Client: What is the target, and how does the starting design sit on it?

Consultant: The target is an MmyB-like transcription regulator ligand binding domain-containing protein from Streptomycetaceae, and the binder is an 83-residue minibinder.

Target sequence: MAEIDEVLLQQFLDNQAPAPAFATDLAWNVIAYNGPLLNWFPWAAYQANQMRWAFLESEAREQLVNWEQDWVRPFLGQIRYERAHHPKNEALRQLERDVLAGCPVAREMWDRGEMVEHSHGDLRRLRLPYHRGREVAVRIVALRPMRSDLLRVVVLMEQHREGDTA

Starting design: MSLKKRHDKLVDYLLELLEVGNSEDILLMASDTFSKAMKRFPPDEGIELLEEAKELFEENLENPEDIVEIIEDLIEEVKRRKQ

The two are predicted to dock like this:
């Protein structure tokens, strides 16, 4: 069962090349990813959690352009949403504790209720350290497979020029 | 996915990239990523994984010299930290 689903998931992710793509569980633990993801985010080889990376690692502040407003605010809102909807999930509880304990910006934002949701597909910017610091604009496509409501699949769709259709 | 499986996947991906060419960006990425990964393993296990990766690169790349040098430097660094 898991082996068959894992192979199909991996094939889907690989077929998204050259777009970076990955999958997480509900608590943002990275389950699978394709090669282009490692090209942009080599942390996936050693840091297993998207949110812990985004909030707690200094390199995330360098890669996530406009880090606080474009990434922290919506990510924190997503964590709050999932915690409310899955109160028995211990991995989500621990994630919240780790983020709030380790990231003062997140703690202040949480205490003031300043989290926001960004619309899916909003344009966001990334800096790519292993591409000489090149900035890219992406639209984030996030999907929930119908067979599993505890899995996310994320594809980063690079936007090359204003006005161009993909 | 275990840390070992993540390491093996990284090695396979780097092998694929390095078969096309040894760009400075790919080598920098490999150096940084292996260095960070080795902090997550016990030193003896990390050395064993680096030796294994080195053998794969030597066996499968036409021009393995740059990546092999990076790995050998990392192995020496890990051995130094064991003291």
């Amino acid at each position: 069962m898991a082996e068959i689903d894992e192979v199909l998931l991996q094939q889907f992710l690989d077929n998204q090349a050259p777009a970076p793509a990955f999958a997480t569980d509900l608590a943002w633990n990275v389950i699978a990813y394709n090669g282009p993801l490692l090209n942009w985010f080599p942390w996936a080889a050693y840091q297993a959690n998207q949110m812990r990376w985004a909030f707690l690692e200094s390199e995330a502040r360098e890669q996530l352009v406009n880090w606080e407003q474009d990434w922290v605010r919506p990510f924190l809102g997503q964590i709050r949403y999932e915690r409310a909807h899955h109160p028995k999930n211990e991995a989500l509880r621990q994630l919240e504790r780790d983020v709030l304990a380790g990231c003062p910006v997140a703690r202040e934002m949480w205490d003031r209720g300043e989290m926001v949701e960004h619309s899916h597909g909003d344009l966001r910017r990334l800096r790519l350290p292993y591409h000489r610091g090149r900035e890219v604009a992406v639209r984030i496509v996030a999907l929930r497979p119908m067979r599993s409501d505890l899995l996310r699949v994320v594809v980063l769709m690079e936007q090359h020029r204003e006005g161009d259709t993909a | 996915m275990s840390l070992k499986k993540r390491h093996d996947k990284l090695v396979d991906y780097l092998l694929e990239l390095l078969e096309v060419g040894n760009s400075e960006d790919i080598l920098l990425m490999a150096s940084d990523t292996f260095s960070k990964a080795m902090k997550r393993f016990p030193p003896d296990e990390g050395i064993e994984l680096l030796e294994e990766a080195k053998e794969l690169f030597e066996e499968n790349l036409e021009n393995p010299e740059d990546i092999v040098e990076i790995i050998e430097d990392l192995i020496e660094e890990v051995k130094r930290r064991k003291q």

All structures and binding effects here are predictions and may be mistaken. The binder's first helix lies against target Y33, L38, N39 and A45. Its second covers target P42 and Y46 and reaches a loop carrying Y130 and R132. Each variant is made from, and compared with, the best design so far, which I call the incumbent.

Client: What does M29K do? Binder M29, on the second helix, rests against target N39, P42 and Y130.

Consultant: The modelled interaction gets weaker, and no reliable pose emerges. Proline and tyrosine offer a largely nonpolar surface, which probably suits methionine better than a charged lysine.

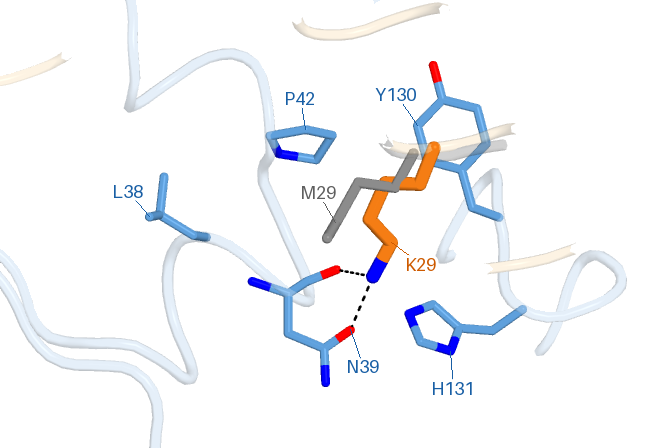
M29K near target N39, P42 and Y130, with the old side chain gray, the new one orange and target residues blue. Each close-up shows one of several predicted models, with close polar atoms joined by dashes; a bond that most other predictions lack is treated as absent in the text.

Client: And K9R+E24D? K9, on the first helix, hydrogen-bonds to target Q10 and touches Y33, while E24 forms a salt bridge with target R132.

Consultant: Predicted strength stays about level, so the starting design remains the incumbent. R9 keeps the bond to Q10, while the shorter D24 finds no steady partner. That bridge may be dispensable, though new binder contacts with target Y46 could mask its loss.

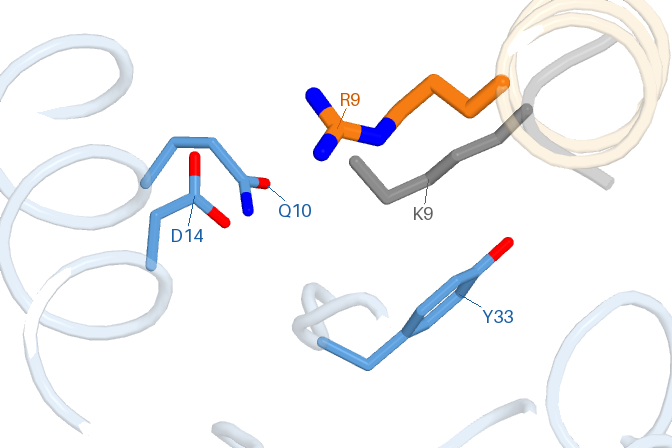
K9R beside target Q10, D14 and Y33.

Client: What about L10R+Y13W? L10 packs against target L38 and A45. Y13 lies on target G35, L38 and N39, hydrogen-bonding to the G35 backbone.

Consultant: This pair weakens the modelled interaction and leaves the pose uncertain. A charge in a greasy contact or an oversized ring could each be responsible.

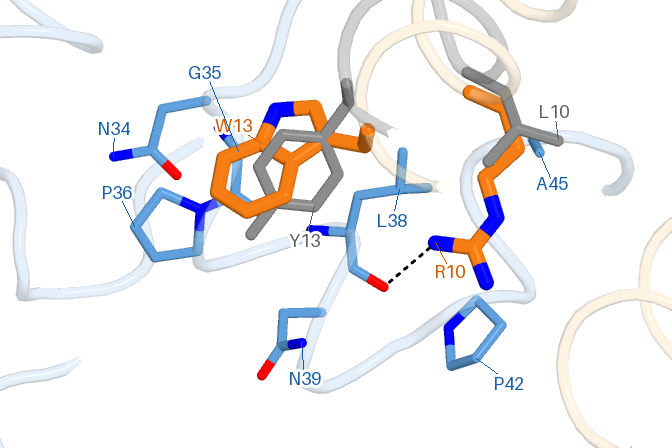
L10R+Y13W with target G35, L38, N39 and A45.

Client: Suppose we take Y13F+D25E, where D25 leans on target Y130.

Consultant: The modelled interaction holds about steady, and neither change is kept. F13 retains the packing without the hydrogen bond, and E25 forms a salt bridge with target R132. Either both matter little or they cancel.

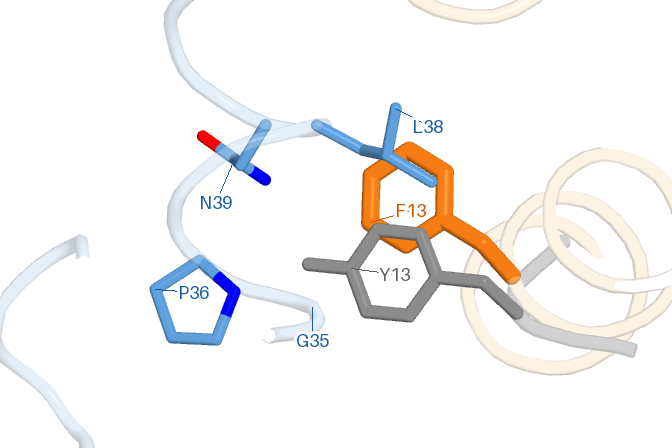
Y13F against target G35, L38 and N39.

Client: How about Y13F+L28M? L28 also touches target Y130.

Consultant: There is no real difference in predicted strength, so the incumbent stays. F13 sits on target L38 and N39, and M28 still meets Y130. Together, the two phenylalanine variants suggest that the hydroxyl of binder Y13 contributes little.

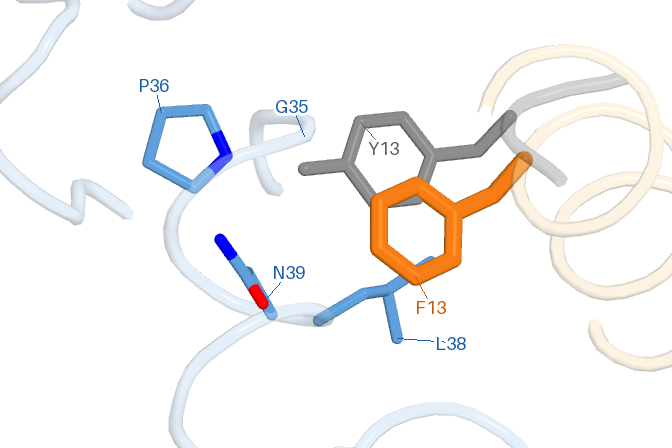
Y13F alongside target G35, L38 and N39.

Client: What happens with A37I? That alanine, on the second helix, only grazes target Y46.

Consultant: The modelled interaction gets stronger, making this the incumbent. I37 reaches target A45, probably filling nonpolar space that alanine leaves empty.

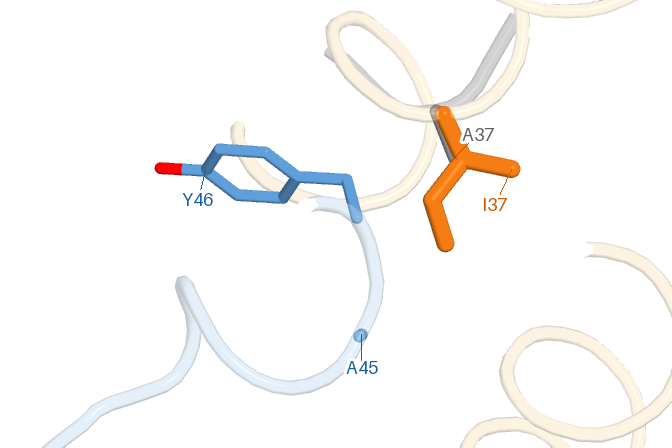
A37I next to target A45 and Y46.

Client: And K9E+Y13E, replacing the lysine at target Q10 and Y33 and the tyrosine on target G35, L38 and N39?

Consultant: Here the modelled interaction is much weaker, with no dependable pose. E9 might be repelled by target D14, and E13 would put a charge against target L38, but their effects cannot be separated.

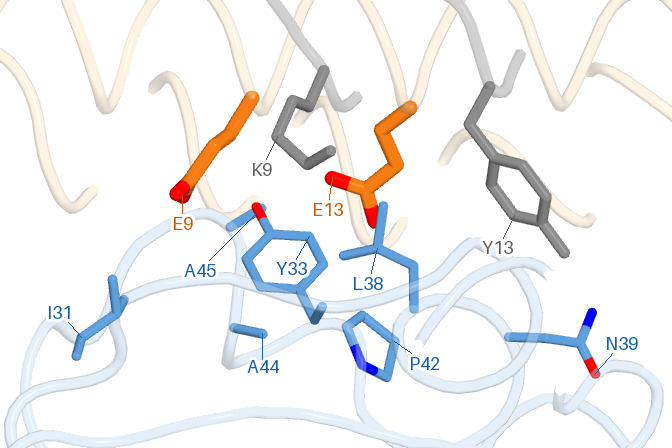
K9E+Y13E laid onto the earlier design's pose, with target Y33, L38 and N39.

Client: What does I37Y do to the spot where isoleucine meets target A45?

Consultant: It makes the modelled interaction far weaker. Y37 lies against target Y46 instead, and binder K36 loses its hydrogen bond to that residue. The site seems to have room for a branched aliphatic group, while a ring disturbs its neighbours.

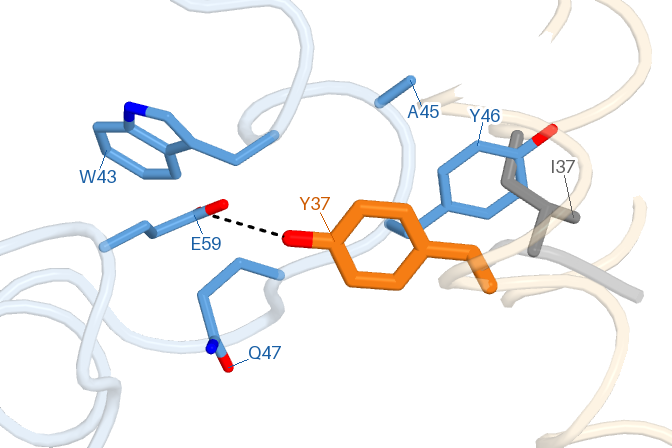
I37Y among target W43, A45 and Y46.

Client: Consider Y13L+L28E. The tyrosine covers target G35, L38 and N39, and the leucine touches target Y130.

Consultant: A stronger modelled interaction results, and both changes join the incumbent. L13 packs on L38 and N39, and E28 stays against Y130. Leucine may fit that helix surface more neatly, but the contacts don't explain the gain or show which change earns it.

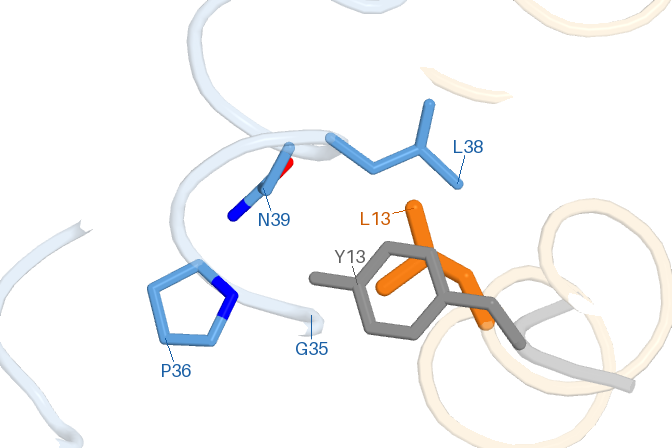
Y13L facing target G35, L38 and N39.

Client: What about L17K+R40K? L17 hardly reaches target N39, while R40 rests on target Y46 and hydrogen-bonds to its backbone.

Consultant: The modelled interaction strengthens, so both are carried forward. K17 now lies against N39, and K40 keeps the packing on Y46 without the hydrogen bond. A long, polar-tipped side chain plausibly suits asparagine, though neither change is seen alone.

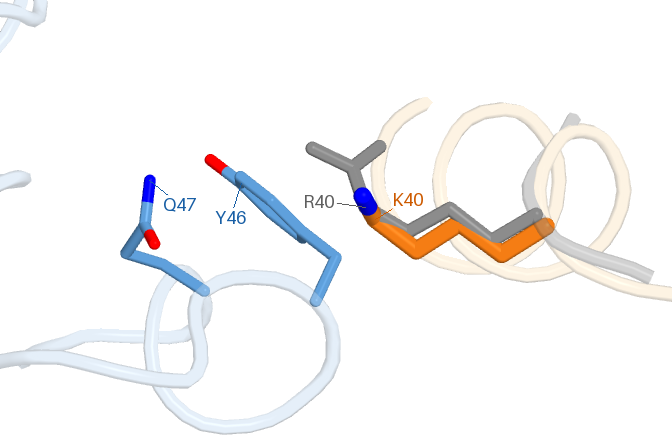
R40K beside target Y46 and Q47.

Client: And R6L+I37F? In the incumbent, R6 hydrogen-bonds to the target backbone at V30, A44 and Q47, and both R6 and I37 touch target A45.

Consultant: They leave the modelled interaction much weaker and the placement unresolved. Leucine cannot make those side-chain hydrogen bonds, and phenylalanine brings a ring to the site where tyrosine fares poorly. Either might be enough.

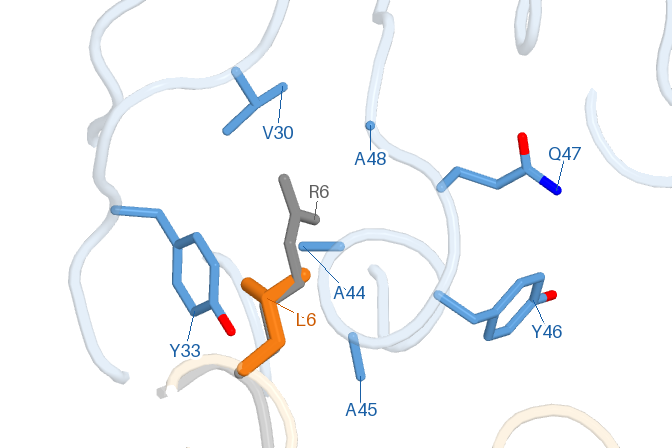
R6L near target V30, A44, A45 and Q47.

Client: What if K17H replaces the lysine lying against target N39?

Consultant: The modelled interaction weakens sharply. H17 scarcely meets N39, although binder L13 gains contact with target G35. Histidine presumably lacks lysine's reach and steady charge, but this small shift in contacts doesn't fully explain so large a drop.

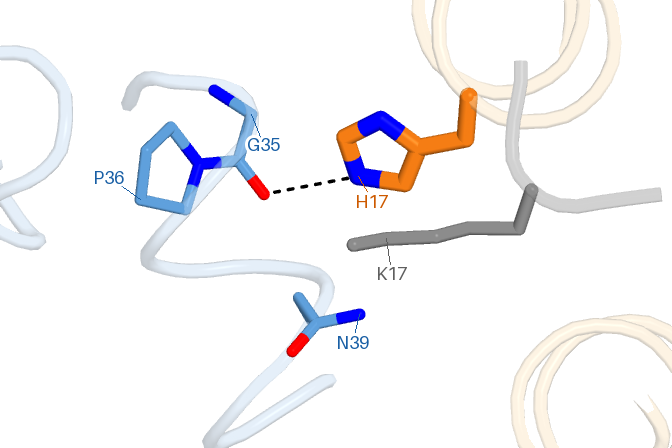
K17H with target G35, P36 and N39.

Client: Take M29A+D32Q. M29 spans target P42 and Y130, and D32 both packs against Y130 and hydrogen-bonds to it.

Consultant: The result is a far weaker modelled interaction. A29 touches only Y130, and Q32 has no lasting contact. The first helix also loses its contacts from K9 to target Q10 and from L10 to target L38. The original pair probably helps seat the whole binder.

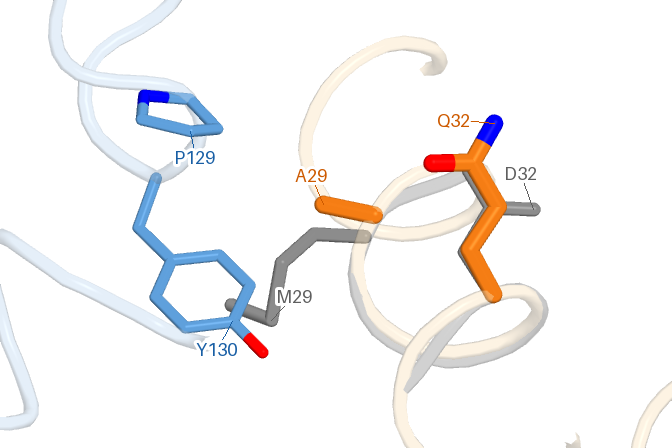
M29A+D32Q by target P129 and Y130, with the old binder laid onto the new pose.

Client: How does K9R+K36E fare? K9 now hydrogen-bonds to target Q10 and the Y33 backbone. K36 packs on and hydrogen-bonds to target Y46, and pairs with target E59.

Consultant: With these the modelled interaction grows stronger, and the variant becomes the incumbent. R9 forms a salt bridge with target D14, while E36 keeps only the packing on Y46. Binder M1 gains a backbone hydrogen bond with target I31, and K17 gains a hydrogen bond to target N39. These new links may outweigh the losses, but K9R+E24D is neutral in the starting design, so arginine cannot take sole credit.

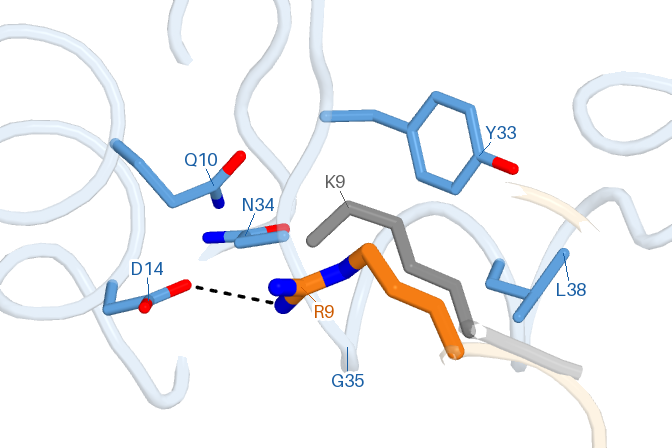
K9R among target Q10, D14 and Y33.

Client: What about E28W+T33M? E28 touches target Y130, and T33 sits against target P42 and Y46.

Consultant: Much weaker is the verdict on the modelled interaction. M33 extends to target W43 and Y130 as well, but W28 only brushes Y130 and binder D25 loses contact with it. The extra bulk may crowd that loop despite methionine's wider reach.

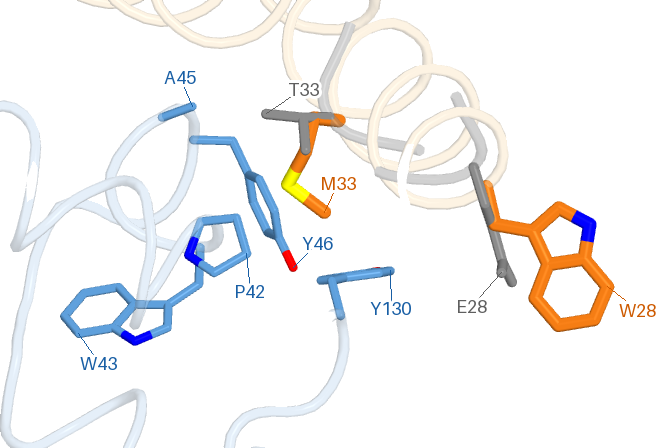
E28W+T33M around target P42, W43, Y46 and Y130.

Client: And R9V+D25N, at the salt bridge to target D14 and the aspartate on target Y130?

Consultant: The modelled interaction becomes far weaker, and no convincing pose is found. Valine has neither the length nor the charge to pair with D14, which is a plausible cause, although N25 may contribute.

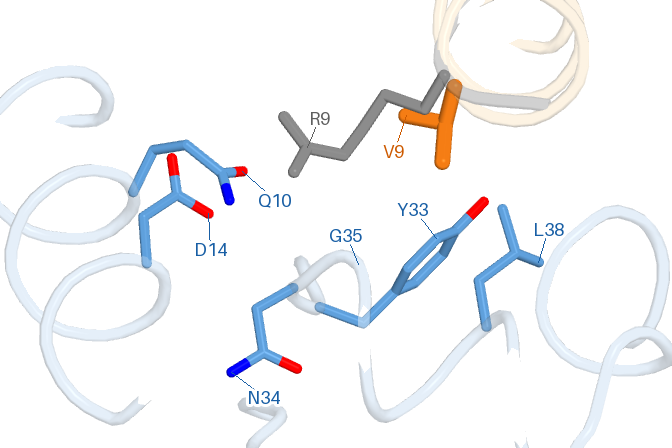
R9V laid onto the earlier design's pose, near target Q10, D14 and Y33.

Client: What does K5R+D25E do? K5 forms a salt bridge with target E6, and D25 rests on target Y130.

Consultant: It leaves the modelled interaction essentially unchanged, and the incumbent stands. R5 gives up the bridge and just skims target Q10. E25 touches target Y130, H131 and R132 and hydrogen-bonds to the R132 backbone. Gains and losses may balance.

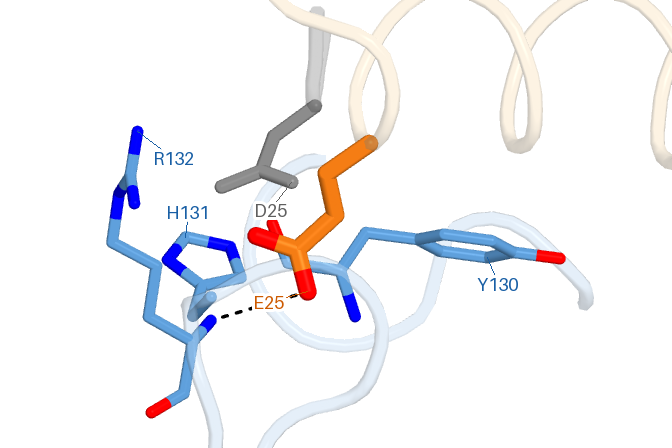
D25E beside target Y130, H131 and R132.

Client: Which design comes out best overall?

Consultant: The one carrying K9R+Y13L+L17K+L28E+K36E+A37I+R40K. Its modelled interaction is far stronger than the starting design's, and its interface is predicted with confidence.

Final design: MSLKKRHDRLVDLLLEKLEVGNSEDILEMASDTFSEIMKKFPPDEGIELLEEAKELFEENLENPEDIVEIIEDLIEEVKRRKQ

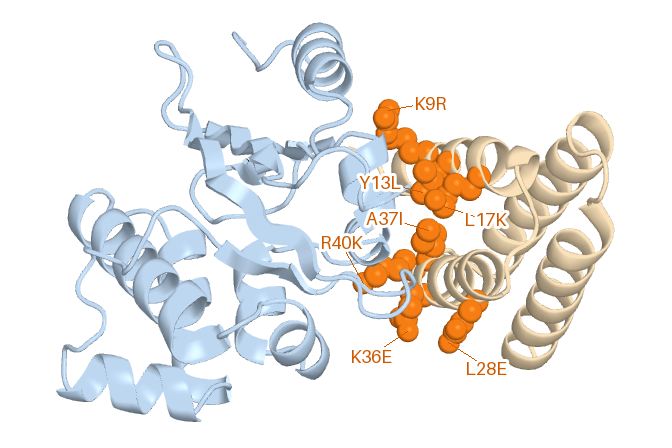
The whole final complex, with the target pale blue, the binder pale orange and side chains that differ from the start as orange spheres.

Client: So what does this target want from a binder?

Consultant: The predictions favor moderately sized nonpolar side chains: binder L10 and L13 on target L38, M29 between target P42 and Y130, and I37 on target A45. Compact T33 sits against target P42 and Y46, with E36 and K40 also lining Y46.

Around these they favor polar groups that reach a partner: binder R6 to the target backbone at V30 and A44, R9 to target D14, K17 to target N39, and D32 to target Y130, which binder D25 and E28 also flank.

They disfavor lysine at binder position 29, histidine at 17 and tyrosine at 37. Paired changes give less certain warnings against charge at 10 or 13, losing the positive side chain at 6 or 9, shrinking 29, replacing D32 and adding bulk at 28 or 33. Extra contacts with target R132 bring no clear predicted gain in the pairs where they appear.